Side-chain swaps in a minibinder designed against thioredoxin

Target, a thioredoxin from the Terrabacteria group: MMSNVKEFTDENFDIELKNTTDPVIVDFFAPWCGHCRTQGPIIDKLADELDGKAVVAKLNVDENREKAAEFFISGIPAILVFKNGKLVEQKAGVQQLEELKKLVSKHENN

Starting binder, 80 residues: EEIEKFLLLLIRYLSTKRSDDHYYFSDEEIEGIRRFARYYVENGDDEFISRFLRRNANERERRKVYRVLRRWRRRLRLRR

Structure prediction before any mutation:
């Protein structure tokens, strides 16, 4: 089974944002985080449902602390949505699939 | 002073290694880092920051701090 969730890093984050006009939703997580393990499968489903409509990605904050600092991440999981390279949504804690769809759909037409 | 406090906090944020815990910072601490980011983008004193980092961070930590500072300048540099 392949995942449609892209892996973002300190190195590729900005490039990935510039390479698309679709909304980009990023799950900031860590492997040791229990709530993040709840969020992960939901993000996987989101990626499958939004294939071709939005970029769904994840970022491991233990390995990518510079991006976590850049966006002032205080706790995880954190969900950030970008459109046209700009942060347009930021939510802390586990978000259910329908909420994630709403966050993305707000920005599909921009 | 406040600038030094927030810069130490940023160094810790970038350097903390955790196996089973959070690097959560309080809302006040994050607001402090955000205020420092704004100060740096608007008024950055690179000589002071360089001296402070040499005394309080190793080379790896300094590189991470400088990359974040540069990214803040790009992202937070106001589109006036």
């Amino acid at each position: 089974m392949m995942s449609n969730v892209k892996e973002f890093t300190d190195e590729n984050f900005d490039i990935e944002l510039k390479n698309t006009t679709d909304p980009v939703i990023v799950d900031f997580f860590a492997p040791w985080c229990g709530h993040c393990r709840t969020q992960g499968p939901i993000i996987d489903k989101l990626a499958d449902e939004l294939d071709g409509k939005a970029v769904v990605a994840k970022l491991n904050v233990d390995e990518n602390r510079e991006k976590a600092a850049e966006f002032f991440i205080s706790g995880i999981p954190a969900i950030l949505v970008f459109k046209n390279g700009k942060l347009v949504e930021q939510k802390a804690g586990v978000q259910q699939l329908e909420e994630l769809k709403k966050l993305v759909s707000k920005h599909e037409n921009n | 002073e406040e600038i030094e406090k927030f810069l130490l906090l940023l160094i810790r944020y970038l350097s903390t290694k955790r196996s089973d815990d959070h690097y959560y910072f309080s809302d006040e601490e994050i607001e402090g880092i955000r205020r420092f980011a704004r100060y740096y983008v608007e008024n950055g004193d690179d000589e002071f920051i360089s001296r402070f980092l040499r005394r309080n961070a190793n080379e790896r930590e300094r590189r991470k701090v400088y990359r974040v500072l540069r990214r803040w300048r790009r992202r937070l540099r106001l589109r006036r």

The site centres on a target helix running through R65, E66, K67, A68, A69, E70 and F71, and on the following loop, from F72 to I76. It combines charged side chains, including nearby D14, with a nonpolar surface formed by the alanines and F72. Every structure and every effect on binding described here is a computational prediction, not a measurement. Each variant is made from the incumbent, the best design so far, and swap positions always refer to the binder.

1. The first variant swaps Y to L at position 24 and A to Q at position 37. Binder Y24, in a loop, lies along target S74, G75 and I76 and hydrogen-bonds to the I76 backbone, while A37, in helix 2, touches target F72. The pair is predicted to diminish binding, and the starting design stays. No reliable complex emerges, so the lost hydrogen bond and crowding beside F72 are only possible causes.

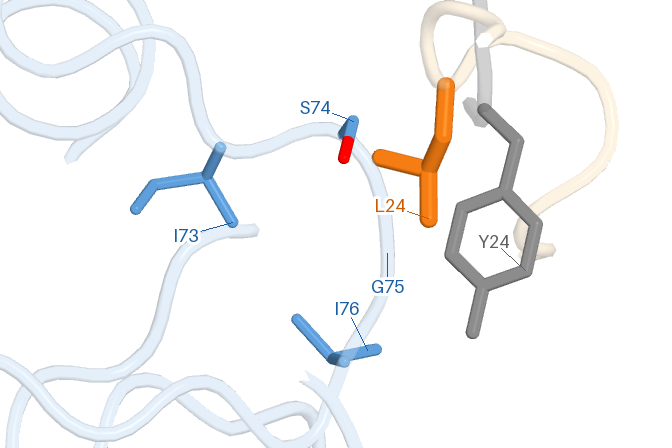
Y to L at position 24 beside target I73 to I76, with the old side chain gray, the new one orange and target residues blue. In every panel, a dashed line is a polar contact in that particular model; some don't hold up in repeat predictions, and the text doesn't count them.

2. This variant swaps Y to K at position 13 and R to T at position 67. Binder Y13, in helix 1, covers target A68 and A69 and makes a backbone hydrogen bond to target R65; R67, in helix 4, forms a salt bridge with target E66. Predicted binding is weaker. The binder's placement is uncertain, but a charge beside the alanines and removal of the bridge could each be costly.

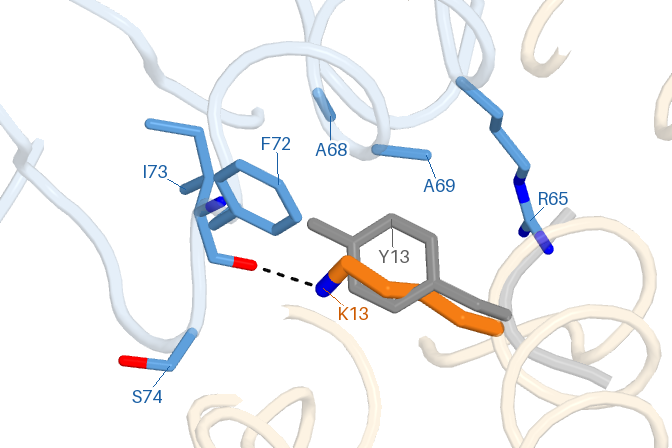
Y to K at position 13, with target R65, A68, A69 and F72.

3. The swaps are Y to M at position 24 and I to A at position 30. Binder Y24 rests on the target loop from S74 to I76, and I30, in helix 2, meets target F72 and S74. Predicted binding is much stronger, and this variant becomes the incumbent. M24 gives up the hydrogen bond but keeps the loop contacts and reaches target W32 and I73, while A30 still touches F72. Binder H22 and D27 gain hydrogen bonds to target W32 and S74, respectively. A flexible methionine and a smaller helix residue may together let the binder settle more closely, though neither swap is tested alone.

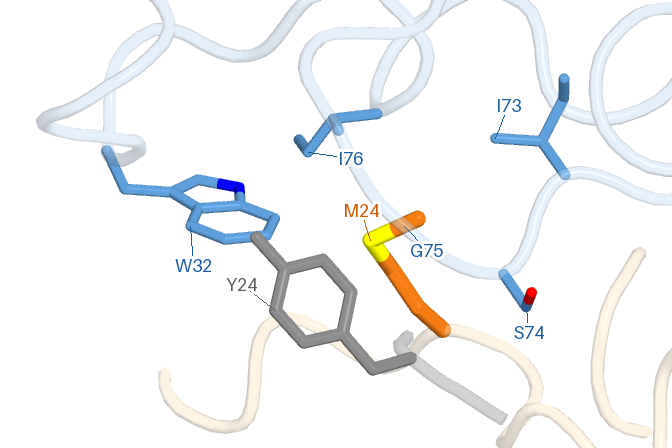
Y to M at position 24, with the old binder laid onto the new pose beside target W32 and I73 to I76.

4. Helix 4 receives R to E at position 67 and R to Q at position 75. Binder R67 pairs with target E66; R75 bridges target D14 and E70, touches F71 and hydrogen-bonds to the G85 backbone. These swaps are predicted to diminish binding greatly. There is no dependable pose to inspect, but removing positive charge opposite acidic residues, and adding a negative one, is a likely cause.

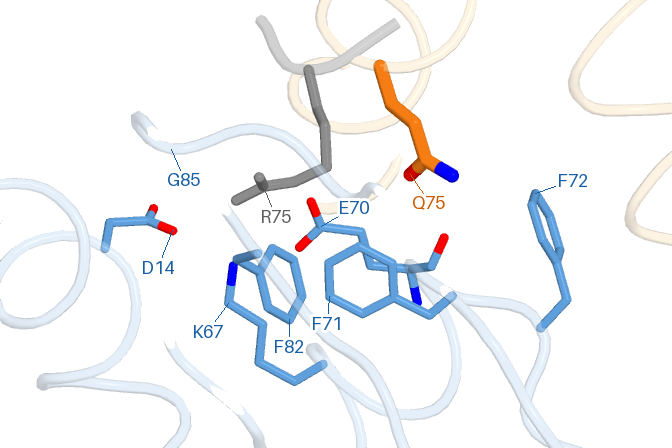
R to Q at position 75, with target D14, E70, F71 and G85.

5. This variant combines Y to I at position 23, F to L at position 25 and R to G at position 71. Binder Y23 has a backbone hydrogen bond to target R65, and F25 touches target A69. Binder R71 bridges target E66, bonds to the D10 backbone and lies against E70, near the like-charged K67. Predicted binding is essentially unchanged, so the incumbent stays. All the new residues only graze the target; binder V68 gains target A69, and R75 loses its bond to target G85. The old contacts may be dispensable, or gains and losses may cancel.

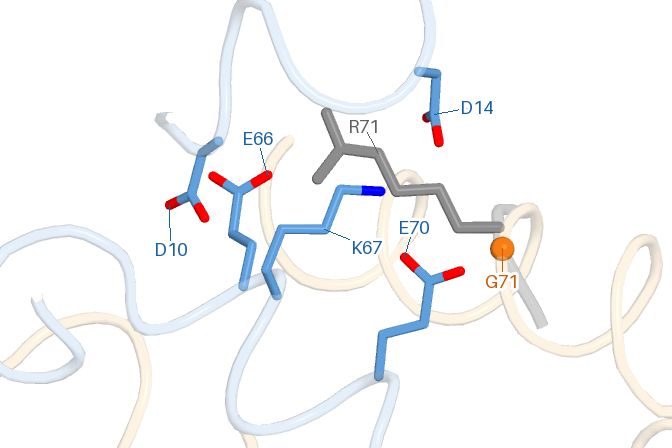
R to G at position 71, with target D10, E66, K67 and E70.

6. The swaps are Y to D at position 13 and A in place of R at position 75. Binder Y13 sits against target R65, A68 and A69, and R75 pairs with target D14 and E70. Predicted binding is much weaker, with no well-defined complex. Aspartate probably suits the alanine surface poorly, and alanine cannot make the arginine's salt bridges.

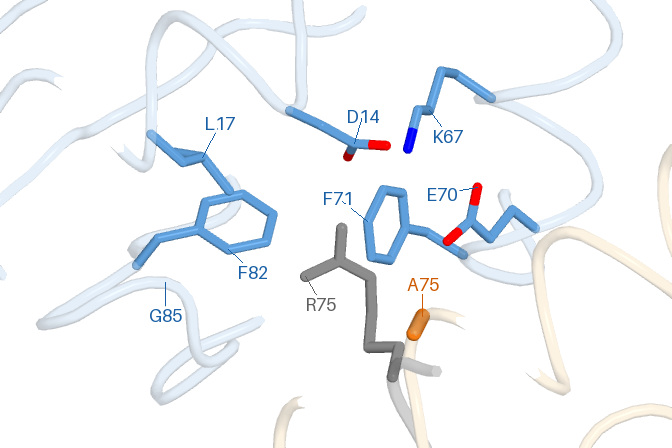
R to A at position 75, with target D14, E70, F71 and G85.

7. Next come R to A at position 34 and V to S at position 68. Binder R34 leans on target F72, and V68 on target E66. The variant is predicted to diminish binding sharply. Its position on the target is unresolved; both swaps remove carbon surface, which may loosen the packing of helices 2 and 4.

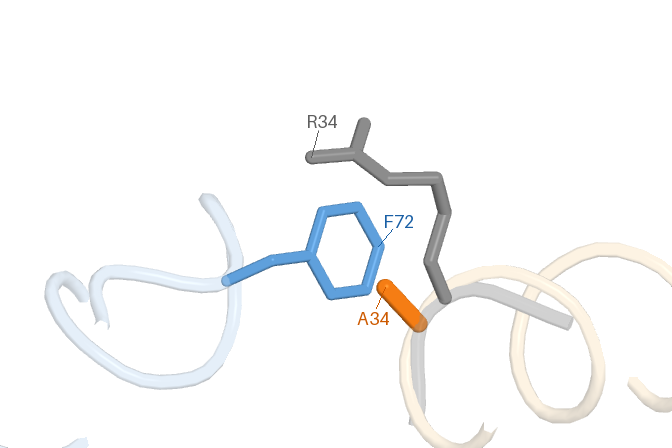
R to A at position 34 beside target F72, with the variant overlaid on the earlier pose.

8. This variant swaps Y to F at position 13 and I to L at position 33. Binder Y13 covers target R65, A68 and A69, and I33 touches target F72. The pair is predicted to boost binding and is carried forward. Both new residues keep that packing, although the backbone hydrogen bond at position 13 drops out. Binder V68 gains target A69, and M24 shifts from target S74, G75 and I76 toward V61. The tyrosine hydroxyl appears unnecessary on this largely nonpolar patch, but the gain could come from either swap.

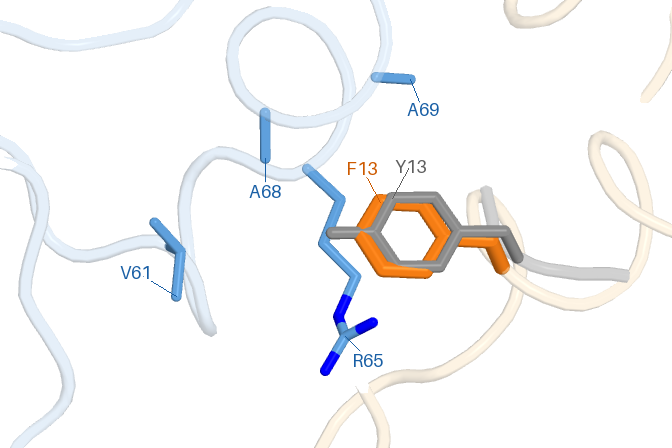
Y to F at position 13, with target V61, R65, A68 and A69.

9. The swaps are L to Y at position 10, R to Y at position 67 and L to V at position 78. Binder L10 brushes target A69, R67 bridges target E66, and L78 has no lasting contact. Predicted binding is far weaker. Y10 now rests on A69 and Y67 on E66, but E66 loses its bridges to both positions 67 and 71, as binder R71 turns to target D14. Binder M24 also leaves target W32. The added aromatic contact apparently fails to make up for these losses.

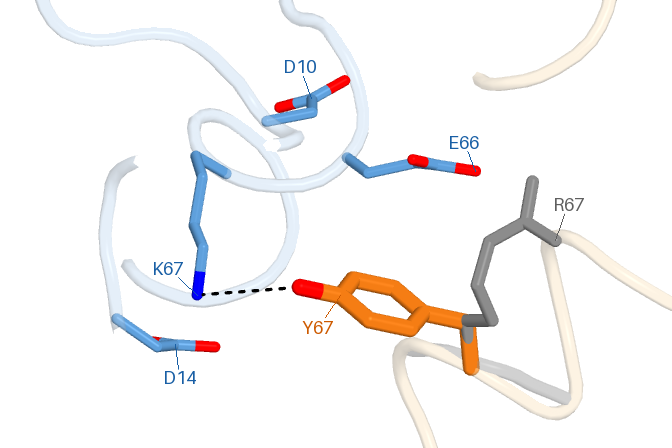
R to Y at position 67, with target D10, D14, E66 and K67.

10. This variant makes F to D at position 13, Y to D at position 23 and D to Y at position 27. Binder F13 covers target R65, A68 and A69, Y23 has a backbone bond to R65, and D27 hydrogen-bonds to target S74. The swaps are predicted to diminish binding greatly. D13 makes only a backbone bond to R65, D23 has no stable contact, and Y27 merely skims S74. Uncovering the alanines plausibly contributes, in keeping with variants 2 and 6.

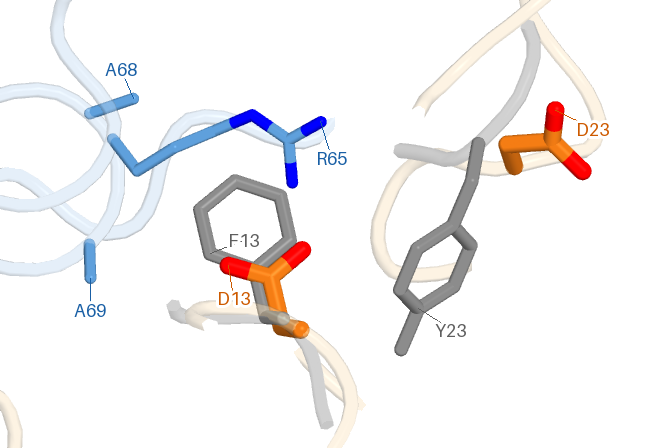
F to D at position 13 and Y to D at position 23, with target R65, A68 and A69.

11. The swaps are L to G at position 14, F to Y at position 25 and R to Y at position 34. Binder L14 touches target R65 and E66, F25 meets target A69, and R34 meets target F72. Predicted binding is much weaker, and no trustworthy pose is available to explain it. Glycine removes a packing side chain and may destabilize helix 1, although either tyrosine could also fit poorly.

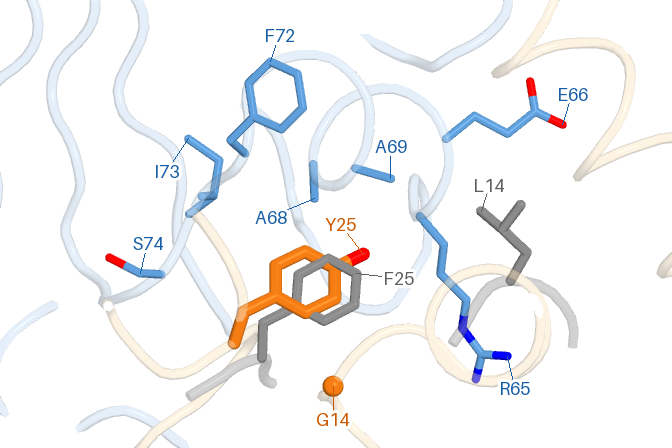
F to Y at position 25 and L to G at position 14, with target R65, E66, A69 and F72.

12. This variant swaps M to T at position 24 and R to I at position 67. Binder M24 contacts target W32, V61 and I73, and R67 pairs with target E66. Predicted binding is weaker. T24 keeps W32 and bonds to the target S74 backbone but misses V61 and I73. I67 touches E66 without a charge to offer, and binder R74 loses its bridge to target D14. Shorter nonpolar reach and lost charge pairing may both matter.

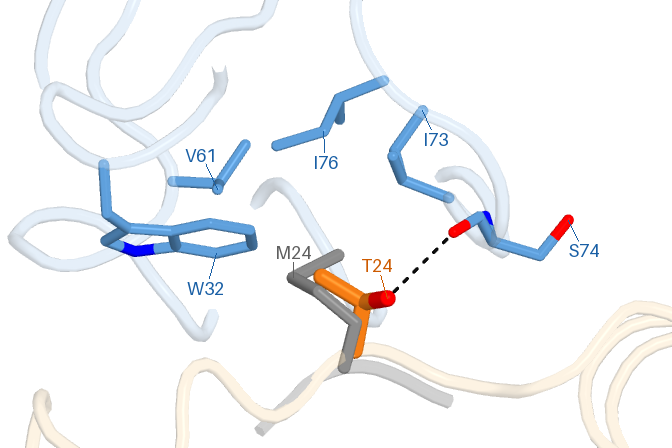
M to T at position 24, with target W32, V61, I73 and S74.

13. The swaps are E to D at position 1, K to Q at position 17 and R to A at position 71. Binder E1 and K17 make no persistent contact, while R71 bridges target E66 and touches E70, close to K67. The combination is predicted to boost binding and becomes the incumbent. A71 still touches E70, and binder F13 recovers the backbone bond to target R65. Relief of repulsion from target K67 may offset the lost bridge, which also fits the tolerated glycine in variant 5, but the other swaps may contribute.

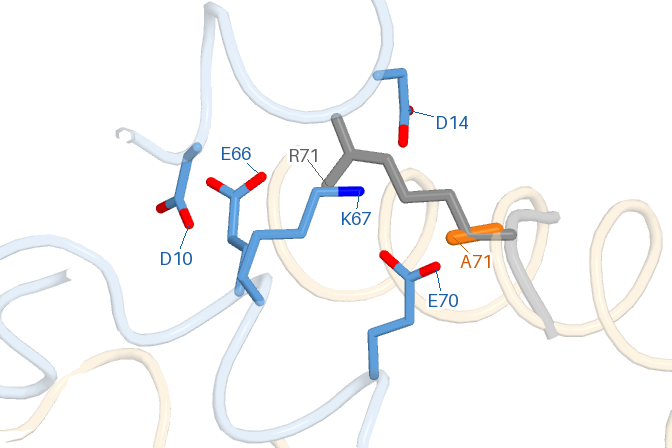
R to A at position 71, with target E66, K67 and E70.

14. This variant swaps K to R at position 5 and L to A at position 78, neither of which steadily touches the target. Predicted binding is about the same, and the incumbent stays. Binder A78 just brushes target K86 and R5 finds no partner, so the interface has little reason to change.

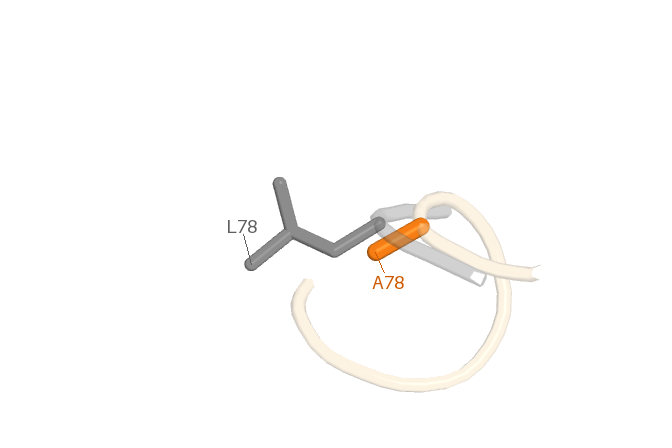
L to A at position 78, with no target residue near enough to draw.

15. Here F to Q at position 6 accompanies L to A at position 78; both old residues lack a regular target partner. Predicted binding holds level, and the swaps are not kept. The new residues also stay out of the interface, which probably explains the tolerance.

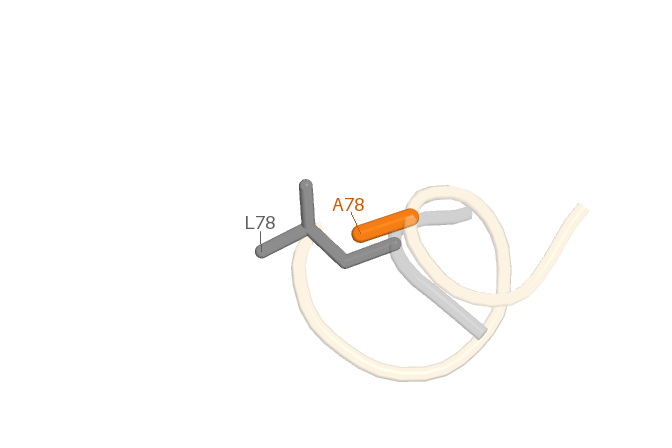
L to A at position 78, shown on the binder alone.

16. The swaps are K to R at position 64 and V to A at position 68. Binder K64 touches target E66, and V68 touches target E66 and A69. The pair is predicted to diminish binding. R64 gains salt bridges to target D10 and E66, but A68 no longer holds contact with the target. Together with variant 7, this suggests that the valine's packing matters and that new bridges need not replace it.

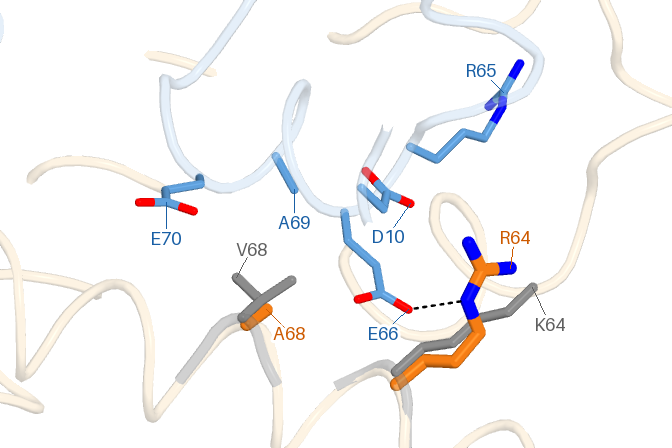
K to R at position 64 and V to A at position 68, with target D10, E66 and A69.

17. This variant swaps L to R at position 8 and L to A at position 78, both leucines without sustained target contact. Predicted binding is effectively unchanged, and the incumbent stays. Neither replacement engages the target, the likely reason for the neutral result.

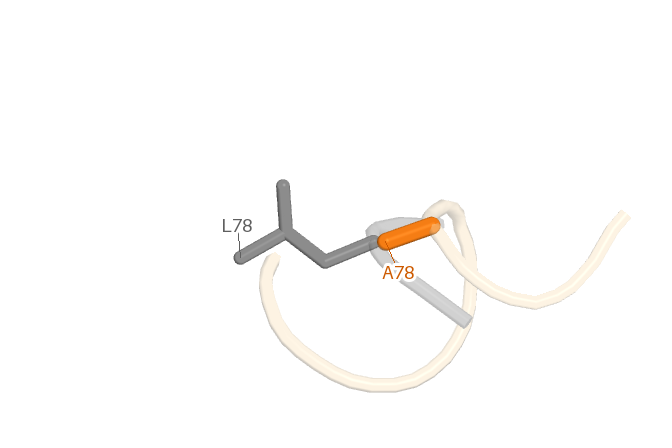
L to A at position 78, with no target residue in view.

The best design overall is variant 13: DEIEKFLLLLIRFLSTQRSDDHYMFSDEEAEGLRRFARYYVENGDDEFISRFLRRNANERERRKVYRVLRAWRRRLRLRR

It carries D1, F13, Q17, M24, A30, L33 and A71 from variants 3, 8 and 13. Its interface is modelled with confidence, and its predicted binding is much stronger than that of the starting design.

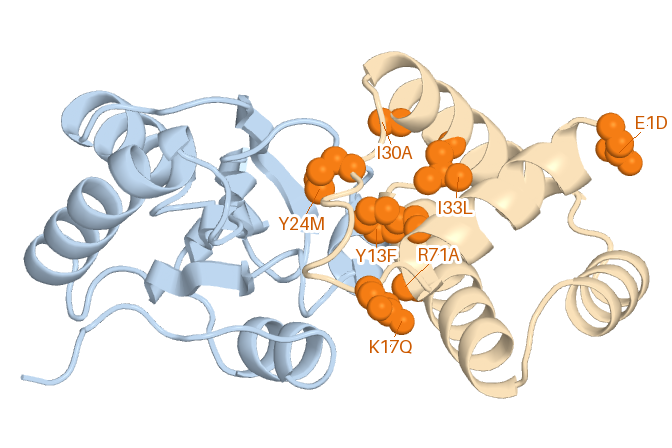
The final complex, with the target pale blue, the binder pale orange and side chains that differ from the start as orange spheres.

Because swaps always come in groups, the preferences of single positions are inferences. The predictions favor nonpolar cover of the target helix around R65, E66, A68 and A69, with phenylalanine at binder position 13, leucine at 14 and valine at 68. They favor a long, flexible methionine at 24 against target W32, V61 and I73, flanked by hydrogen bonds from binder H22 and D27. Target F72 is met by small residues at binder positions 30 and 37, together with L33, R34 and W72. Arginines at binder positions 67, 74 and 75 complement target E66, D14 and E70, whereas a small neutral residue suffices at 71, near target K67. Binder positions 5, 6, 8 and 78 appear tolerant. The predictions argue against charge at 13, smaller side chains at 14 or 68, a short polar residue at 24, and giving up arginine at 34, 67 or 75.